Nanobody design against a Rickettsiella DUF2750 protein

Our target was a DUF2750 domain-containing protein from Rickettsiella, possibly just one domain of it. The site spanned strands, helices and loops, and mixed aromatic side chains with many charged ones, mostly acidic.

Target sequence: MIVKCNKIISPVTKEDLGDKSLWLVKGNKYVILALDWSSKDGIEAYIQTEHYKEPRFISLNGFEFISQMIPSSWAIKIQELGDEKIITMLPASWSHDGFFEDVENQELKAIELFNKEVEQIYREESII

Starting nanobody: QVQLVESGGGLVQAGDSLRVSCAGSGFDLSSYTIGWFRQAPGKEREFVASIRNTLFIFYADSVRGRFTISRDNAESMMYLQMNSLKPEDTAVYYCAAAGKSVPPAKPIEEVLYWGQGTQVTVSS

Backbone model:
């Protein structure tokens, strides 16, 4: 899945930020590594942003889909957090609780699995 | 007005458990990543734990396996369960809210709202 940034919308204030962002550029395309839906916030995408190596979740408000191809490695994880329901689509190897903490803590096996799936998703979209 | 208010601090013995709470008001808690920070006397404020959802829970190395972060969005409450407390855990504990797109394990400057803090003192 690929999205194009048409507007930079604050997820907090809902305002159009114009060109004022540390991590997004209007007109640029981004590869979706994971996709969240919540009953509260709608759709958010886990993407590698400008100037940052580590991915982050971005609201898709102001984005358009360029590719809707589902990565072959994705599975669905359903979560409940209080009264909020969350559906996450992400590589199956990432869907283990504590995986992202292990990546943050520089655990070698977790980093290898993280990088492997990122590379495979980019290859499937023929990005680069 | 956005407010975060911590409670449940106190004086305990080394090895004891303590639960600190944070009440949120004036905003929708479900739209934020929630974290706990602490500040010991003469030290900089440091990250303790954060939660976005069950996949994105983070702990500082010094508390991993002893502390558990949780949240209740329906009640606008956040919790930090602290087990096997040590004298080096003595600090003022702050709850914090950051944008949901930002994991609070990341830079302290991305925190939008701070609580006033609650004192935790662990005697040997």
């Amino acid at each position: 899945m690929i999205v194009k940034c048409n507007k930079i919308i604050s997820p907090v204030t809902k305002e159009d930020l114009g060109d004022k962002s540390l991590w997004l550029v209007k007109g640029n395309k981004y590869v979706i590594l994971a996709l969240d839906w919540s009953s509260k916030d709608g759709i958010e995408a886990y993407i590698q942003t400008e100037h940052y190596k580590e991915p982050r979740f971005i609201s898709l408000n102001g984005f358009e889909f360029i590719s809707q191809m589902i990565p072959s490695s994705w599975a669905i994880k359903i979560q409940e957090l209080g009264d909020e329901k969350i559906i996450t689509m992400l590589p199956a190897s990432w869907s283990h609780d504590g995986f992202f903490e292990d990546v943050e803590n520089q655990e070698l096996k977790a980093i290898e699995l993280f990088n492997k799936e990122v590379e495979q998703i980019y290859r499937e979209e023929s990005i680069i | 007005q956005v407010q975060l208010v911590e409670s449940g601090g106190g004086l305990v013995q080394a090895g004891d458990s303590l639960r600190v709470s944070c009440a949120g008001s004036g905003f929708d808690l479900s739209s934020y990543t929630i974290g706990w920070f602490r500040q010991a006397p003469g030290k900089e404020r440091e990250f303790v734990a954060s939660i976005r959802n069950t996949l994105f829970i983070f702990y500082a190395d010094s508390v991993r396996g002893r502390f558990t972060i949780s949240r209740d969005n329906a009640e606008s409450m956040m919790y930090l369960q602290m087990n096997s407390l040590k004298p080096e855990d003595t600090a003022v504990y702050y709850c914090a809210a950051a944008g949901k797109s930002v994991p609070p394990a990341k830079p302290i400057e991305e925190v939008l709202y701070w609580g006033q803090g609650t004192q935790v003192t662990v005697s040997s």

Every structure and outcome here was computed, and no affinity measurement backs them. Residues are numbered sequentially along each chain, not by an antibody scheme.

At the outset, the binder's CDR2 lay across the site, with Arg52 paired with target Asp36 and Glu44, Leu55 against target Lys77, Thr88 and Ser95, and Phe56 and Phe58 beside target Phe100. CDR1 and CDR3 added salt bridges. Each candidate carried one substitution and was compared with the best design so far, which I will call the template.

1. We begin with I57N, in CDR2, where isoleucine only grazed target Glu101. The substitution was predicted to impair binding. Asparagine grazed the same residue, so the contacts offered no explanation, though its lower preference for strand conformations may have mattered.

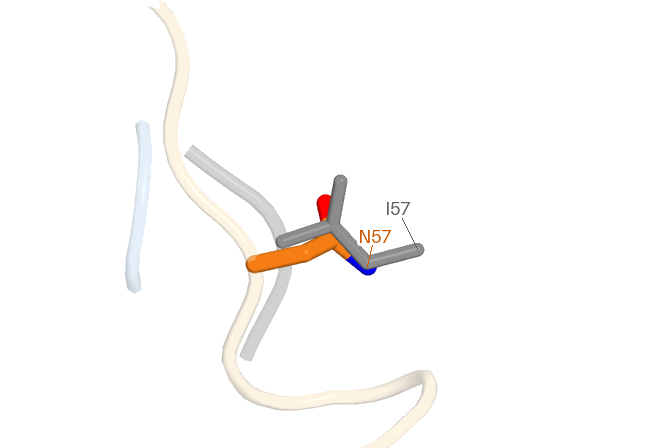
I57N, with the old side chain gray and the new one orange; target residues, blue in close-ups, are too distant to appear here. In every panel, a dashed line is a polar contact in that particular model; a bond that most other predictions lack is treated as absent in the text.

2. I34V shortened a CDR1 residue that had no lasting contact with the target. This candidate came out ahead in the prediction and became the template. Valine made no lasting contact either, so any benefit was presumably indirect, perhaps through packing within the nanobody.

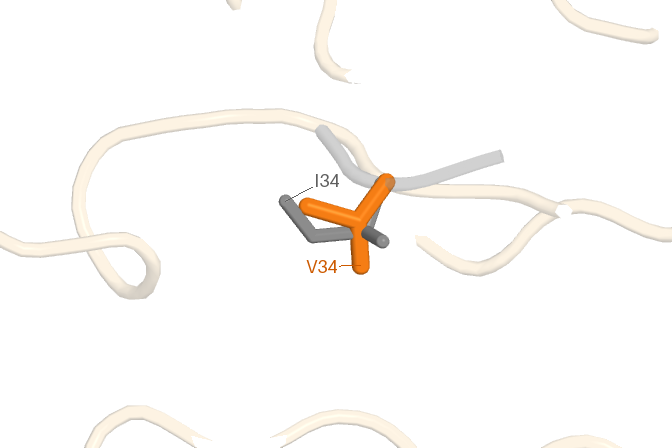
I34V, with no target residue near enough to draw.

3. L55D placed a carboxylate in CDR2, where leucine rested against target Lys77, Gln79, Thr88 and Ser95. The candidate was expected to be a far weaker binder. No reliable pose emerged, so I cannot describe new contacts. Burying a short, charged side chain in place of a hydrophobic one was probably costly.

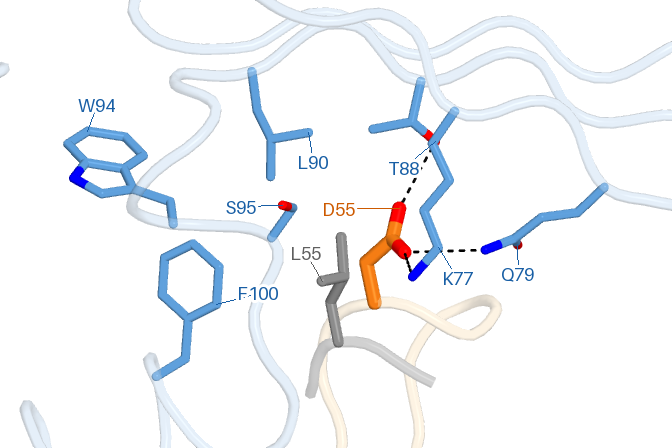
L55D among target Lys77, Gln79, Thr88, Leu90, Trp94, Ser95 and Phe100.

4. F58M replaced the CDR2 ring that lay against Phe100, Glu101 and Glu104 in a target helix. It came out behind in the prediction. Methionine reached the same residues, which suggested that a flexible chain covered this surface less well than a flat, rigid ring.

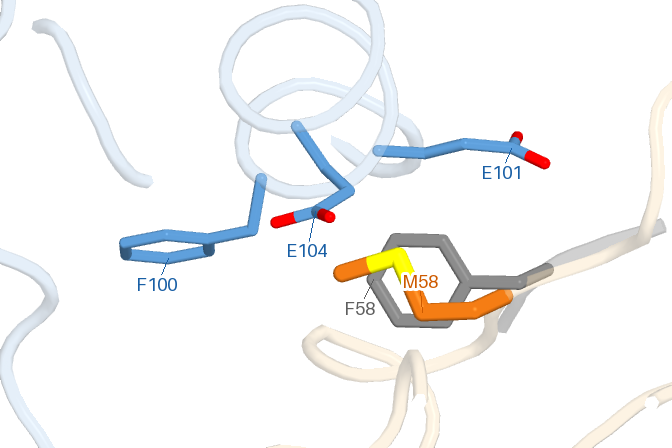
F58M beside target Phe100, Glu101 and Glu104.

5. Nearby, F56V changed a CDR2 residue that nestled against target Phe57 and Phe100. It was predicted to impair binding severely. Valine kept only the contact with target Phe100, and was probably too short to span the aromatic patch.

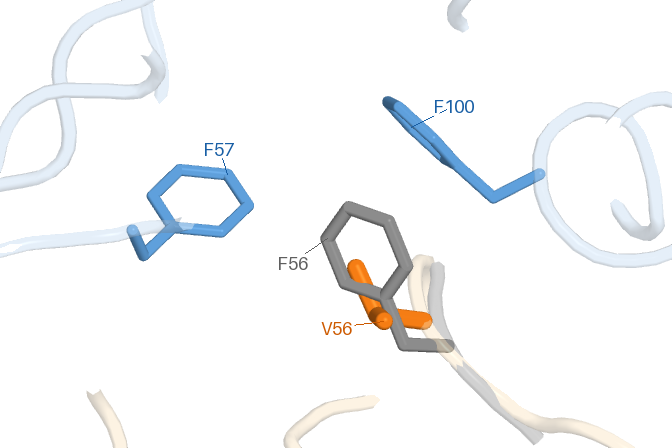
F56V with target Phe57 and Phe100.

6. R52Q put a neutral amide in place of the CDR2 arginine, which formed salt bridges with target Asp36 and Glu44 and leaned on target Phe57. In the prediction, this candidate came out far behind. Glutamine merely brushed target Phe57 and Leu81, and the salt bridges were gone. These acidic strand residues apparently called for a long, positively charged partner.

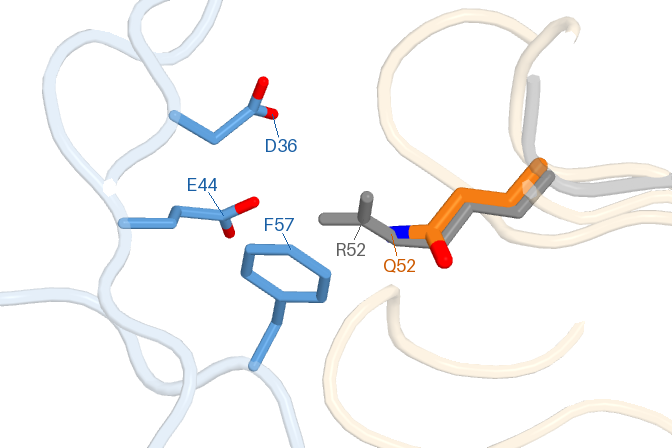
R52Q with target Asp36, Glu44 and Phe57.

7. I57K brought us back to the CDR2 isoleucine that skimmed target Glu101. Predicted binding was essentially unchanged, and the template kept isoleucine. Lysine also only skimmed that glutamate, forming no salt bridge. An opposite charge nearby seemed to offer little without the geometry to pair.

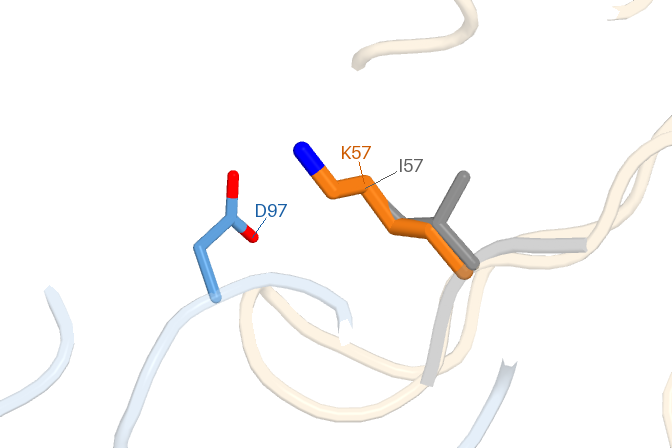
I57K with target Asp97.

8. L55Q introduced a polar but uncharged side chain where the CDR2 leucine met target Lys77, Gln79, Thr88 and Ser95. The result was expected to be a much weaker binder. Of those partners, glutamine held only Lys77. Binder Asn53 gained a hydrogen bond to target Asp36, but binder Ser30 lost its bond to target Lys40, and binder Asn73 left target Leu81. Even without a charge, polarity appeared to suit this spot poorly.

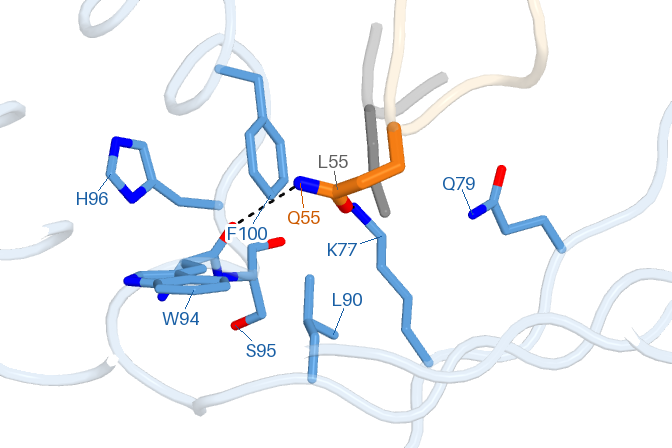
L55Q among target Lys77, Gln79, Leu90, Trp94, Ser95, His96 and Phe100.

9. F58L set a branched aliphatic side chain where the CDR2 ring covered target Phe100, Glu101 and Glu104. This was predicted to impair binding greatly. Leucine retained the glutamates but lost target Phe100. Elsewhere, binder Lys100 gained a salt bridge to target Glu84, while binder Leu55 slipped off target Gln79. Since methionine had reached target Phe100 and suffered less, that contact probably mattered.

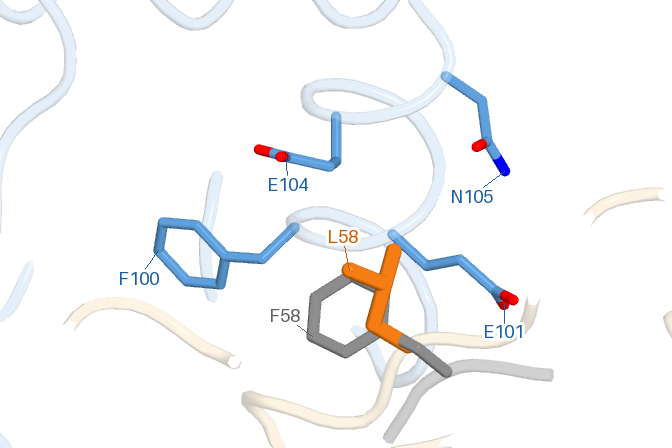
L58 and the residue it replaces in F58L, with target Phe100, Glu101, Glu104 and Asn105.

10. Turning to CDR3, P107K replaced a proline with no persistent target contact. It was predicted to improve binding, and joined I34V in the template. Lysine made no persistent contact itself, but binder Pro103 now met target Phe57, and binder Pro104 and Lys106 settled against target Glu104. Releasing proline's backbone constraint may have let the loop fit more closely, and a positive charge may also have suited the acidic surface.

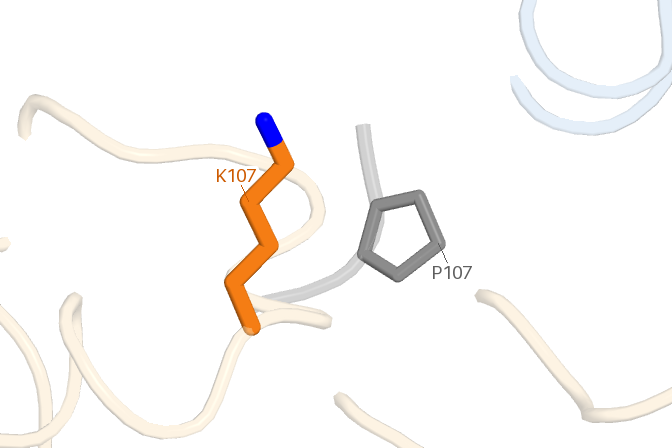
P107K, with the old binder laid onto the new pose and no target residue close enough to draw.

11. F56Y added a hydroxyl to the CDR2 ring, which in this template touched target Tyr46, Phe57 and Phe100. The candidate came out far behind in the prediction. Tyrosine kept the target phenylalanines but lost target Tyr46, and binder Leu55 lost touch with target Phe100. The patch may have lacked either room or a hydrogen-bonding partner for the hydroxyl.

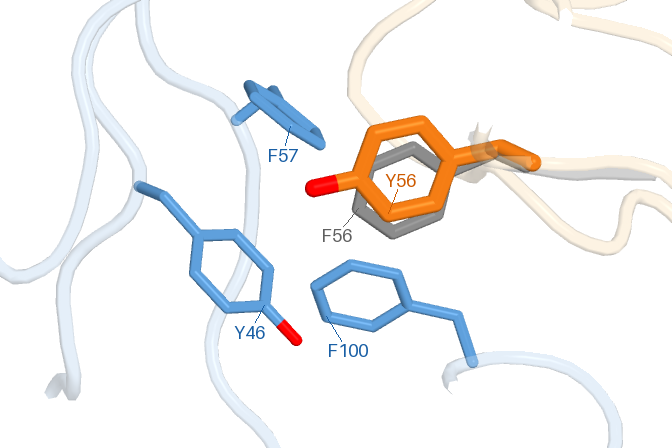
F56Y with target Tyr46, Phe57 and Phe100.

12. Y32G removed a CDR1 side chain that had no stable contact with the target. This candidate was expected to be a weaker binder. Glycine made a backbone hydrogen bond to target Asp41. Binder Lys100 also pressed against that aspartate but came near the like-charged target Lys14, while binder Pro103 gained target Arg56 and binder Pro104 lost target Glu104. Repulsion or a looser loop may have outweighed the new contacts.

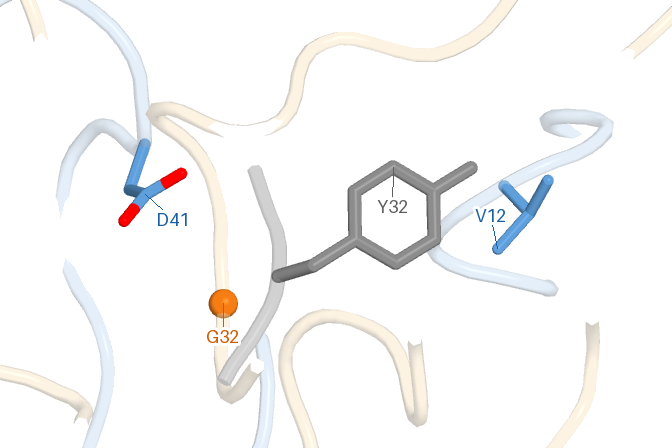
Y32G with target Val12 and Asp41.

13. L55M exchanged one hydrophobic residue for another in CDR2, where leucine now contacted target Lys77, Thr88, Leu90, Ser95 and Phe100. It was predicted to impair binding. Methionine stayed against target Lys77, Thr88 and Leu90 but gave up the others. The penalty was smaller than with aspartate or glutamine, suggesting that both hydrophobicity and leucine's branched shape counted.

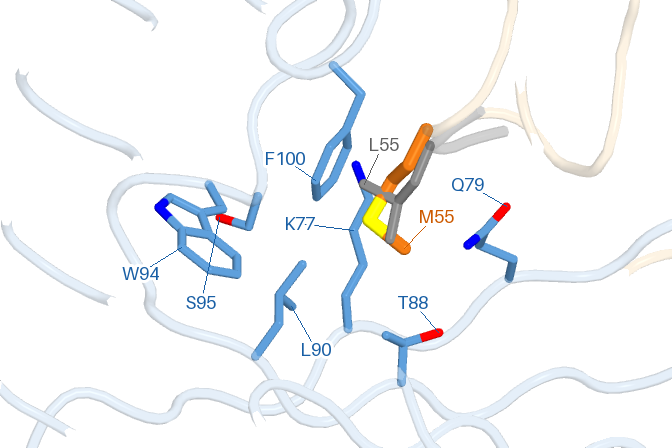
L55M among target Lys77, Gln79, Thr88, Leu90, Trp94, Ser95 and Phe100.

14. P104I altered the CDR3 proline that sat against target Glu104. The candidate came out ahead in the prediction, and the substitution was carried forward. Isoleucine kept that contact. Binder Ser101 gained a backbone-to-backbone hydrogen bond with target Phe57, binder Leu55 a backbone hydrogen bond to target Gln79, and binder Pro103 contact with target Arg56. Packing was lost between binder Asn73 and target Leu81, and between binder Lys106 and target Glu104. The benefit plausibly came from a better-seated backbone.

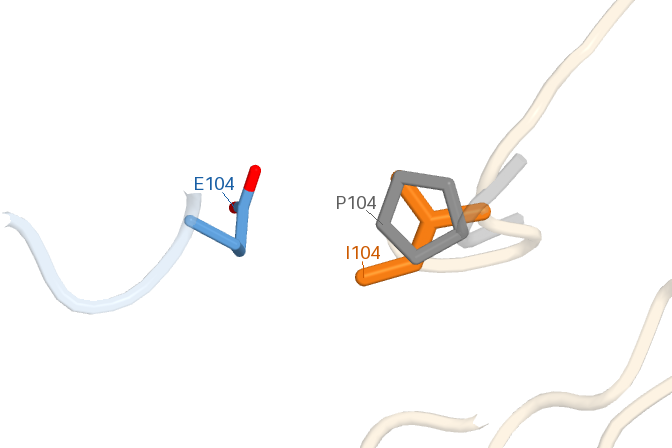
P104I beside target Glu104.

15. F56L put leucine where the CDR2 ring met target Tyr46, Phe57 and Phe100. A far weaker binder was expected. Leucine reached the phenylalanines but not target Tyr46, and binder Asp28 and Ser30 lost their interactions with target Lys40. Taken with valine and tyrosine, this suggested a close fit to phenylalanine that hydrophobicity or aromaticity alone could not supply.

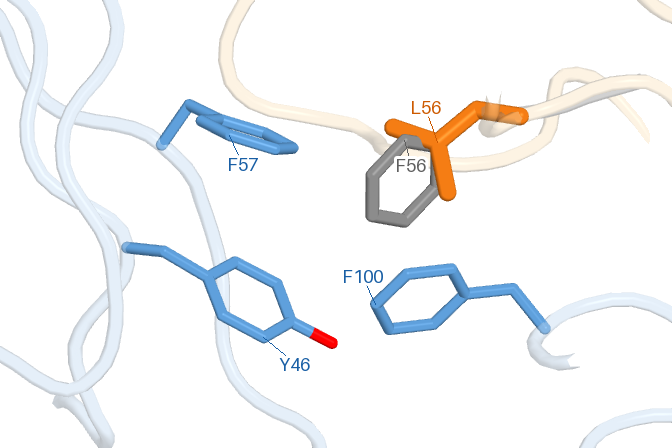
F56L with target Tyr46, Phe57 and Phe100.

16. P103W brought a large ring into CDR3, where proline lay against target Arg56 and Phe57. The substitution was predicted to impair binding sharply. Tryptophan contacted target Phe100 instead. Binder Thr54, Asn73 and Ala74 gained packing against target Gln79, Leu81 and Asp83, respectively. However, binder Leu55 lost its packing and backbone bond with target Gln79, and binder Ser30 no longer rested on target Lys40. The bulk probably displaced the surrounding interface.

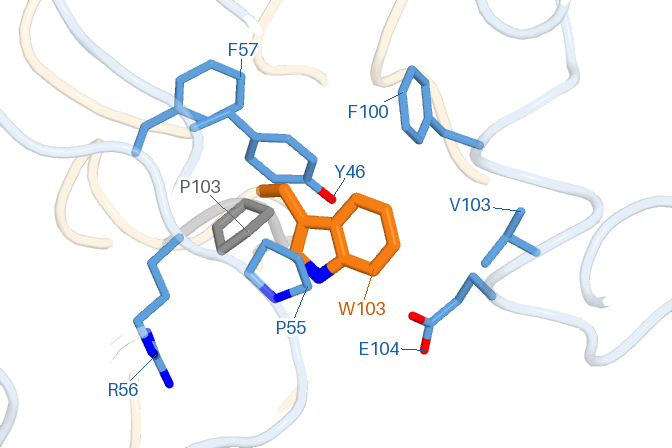
P103W among target Tyr46, Pro55, Arg56, Phe57, Phe100, Val103 and Glu104.

17. Y59L changed a CDR2 residue that made a backbone hydrogen bond to target Glu101. It came out about level in the prediction, so the template stayed as it was. Leucine preserved the bond, although framework Arg64 of the binder stopped packing against that glutamate. A contact made through the backbone presumably depended little on the side chain.

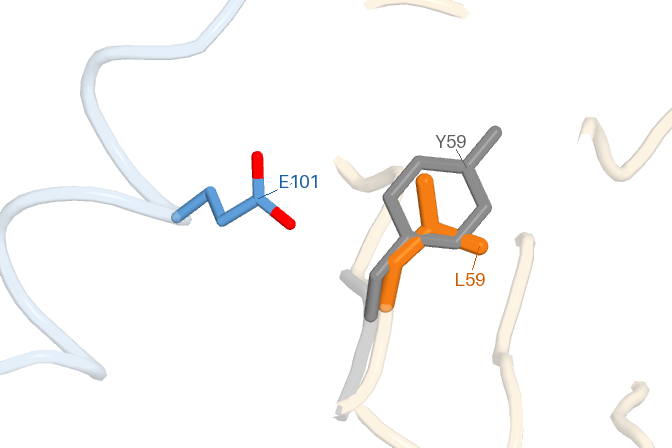
Y59L with target Glu101.

The best design overall was candidate 14, combining I34V, P107K and P104I. It was expected to be a far stronger binder than the starting nanobody, and its interface was modelled with confidence.

Final nanobody: QVQLVESGGGLVQAGDSLRVSCAGSGFDLSSYTVGWFRQAPGKEREFVASIRNTLFIFYADSVRGRFTISRDNAESMMYLQMNSLKPEDTAVYYCAAAGKSVPIAKKIEEVLYWGQGTQVTVSS

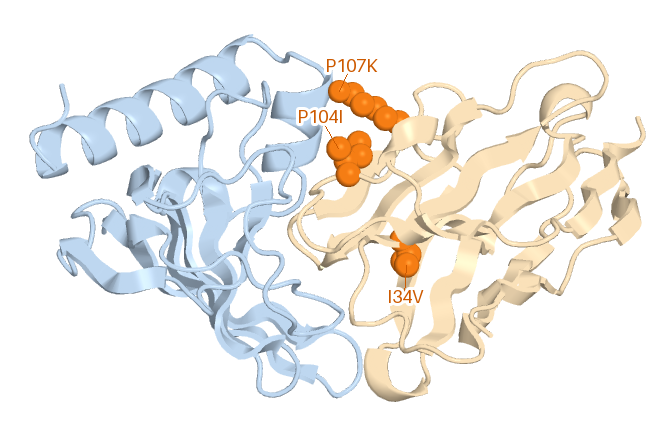
The whole final complex, with the target pale blue, the binder pale orange and the side chains changed by I34V, P104I and P107K as orange spheres.

So what did this target want? The predictions favored a binder anchored by CDR2: a long cation, Arg52, for target Asp36 and Glu44; a branched hydrophobe, Leu55, between target Lys77 and Phe100; a plain aromatic ring, Phe56, against target Tyr46, Phe57 and Phe100; and another, Phe58, along the target helix. Around that core, they favored binder Val34, Ile104 and Lys107, probably for indirect effects on packing and loop shape, and tolerated binder Lys57 and Leu59. On the binder, they argued against polar residues at 55, a neutral amide at 52, even conservative replacements at 55, 56 and 58, asparagine at 57, glycine at 32, and a bulky ring in place of the compact Pro103.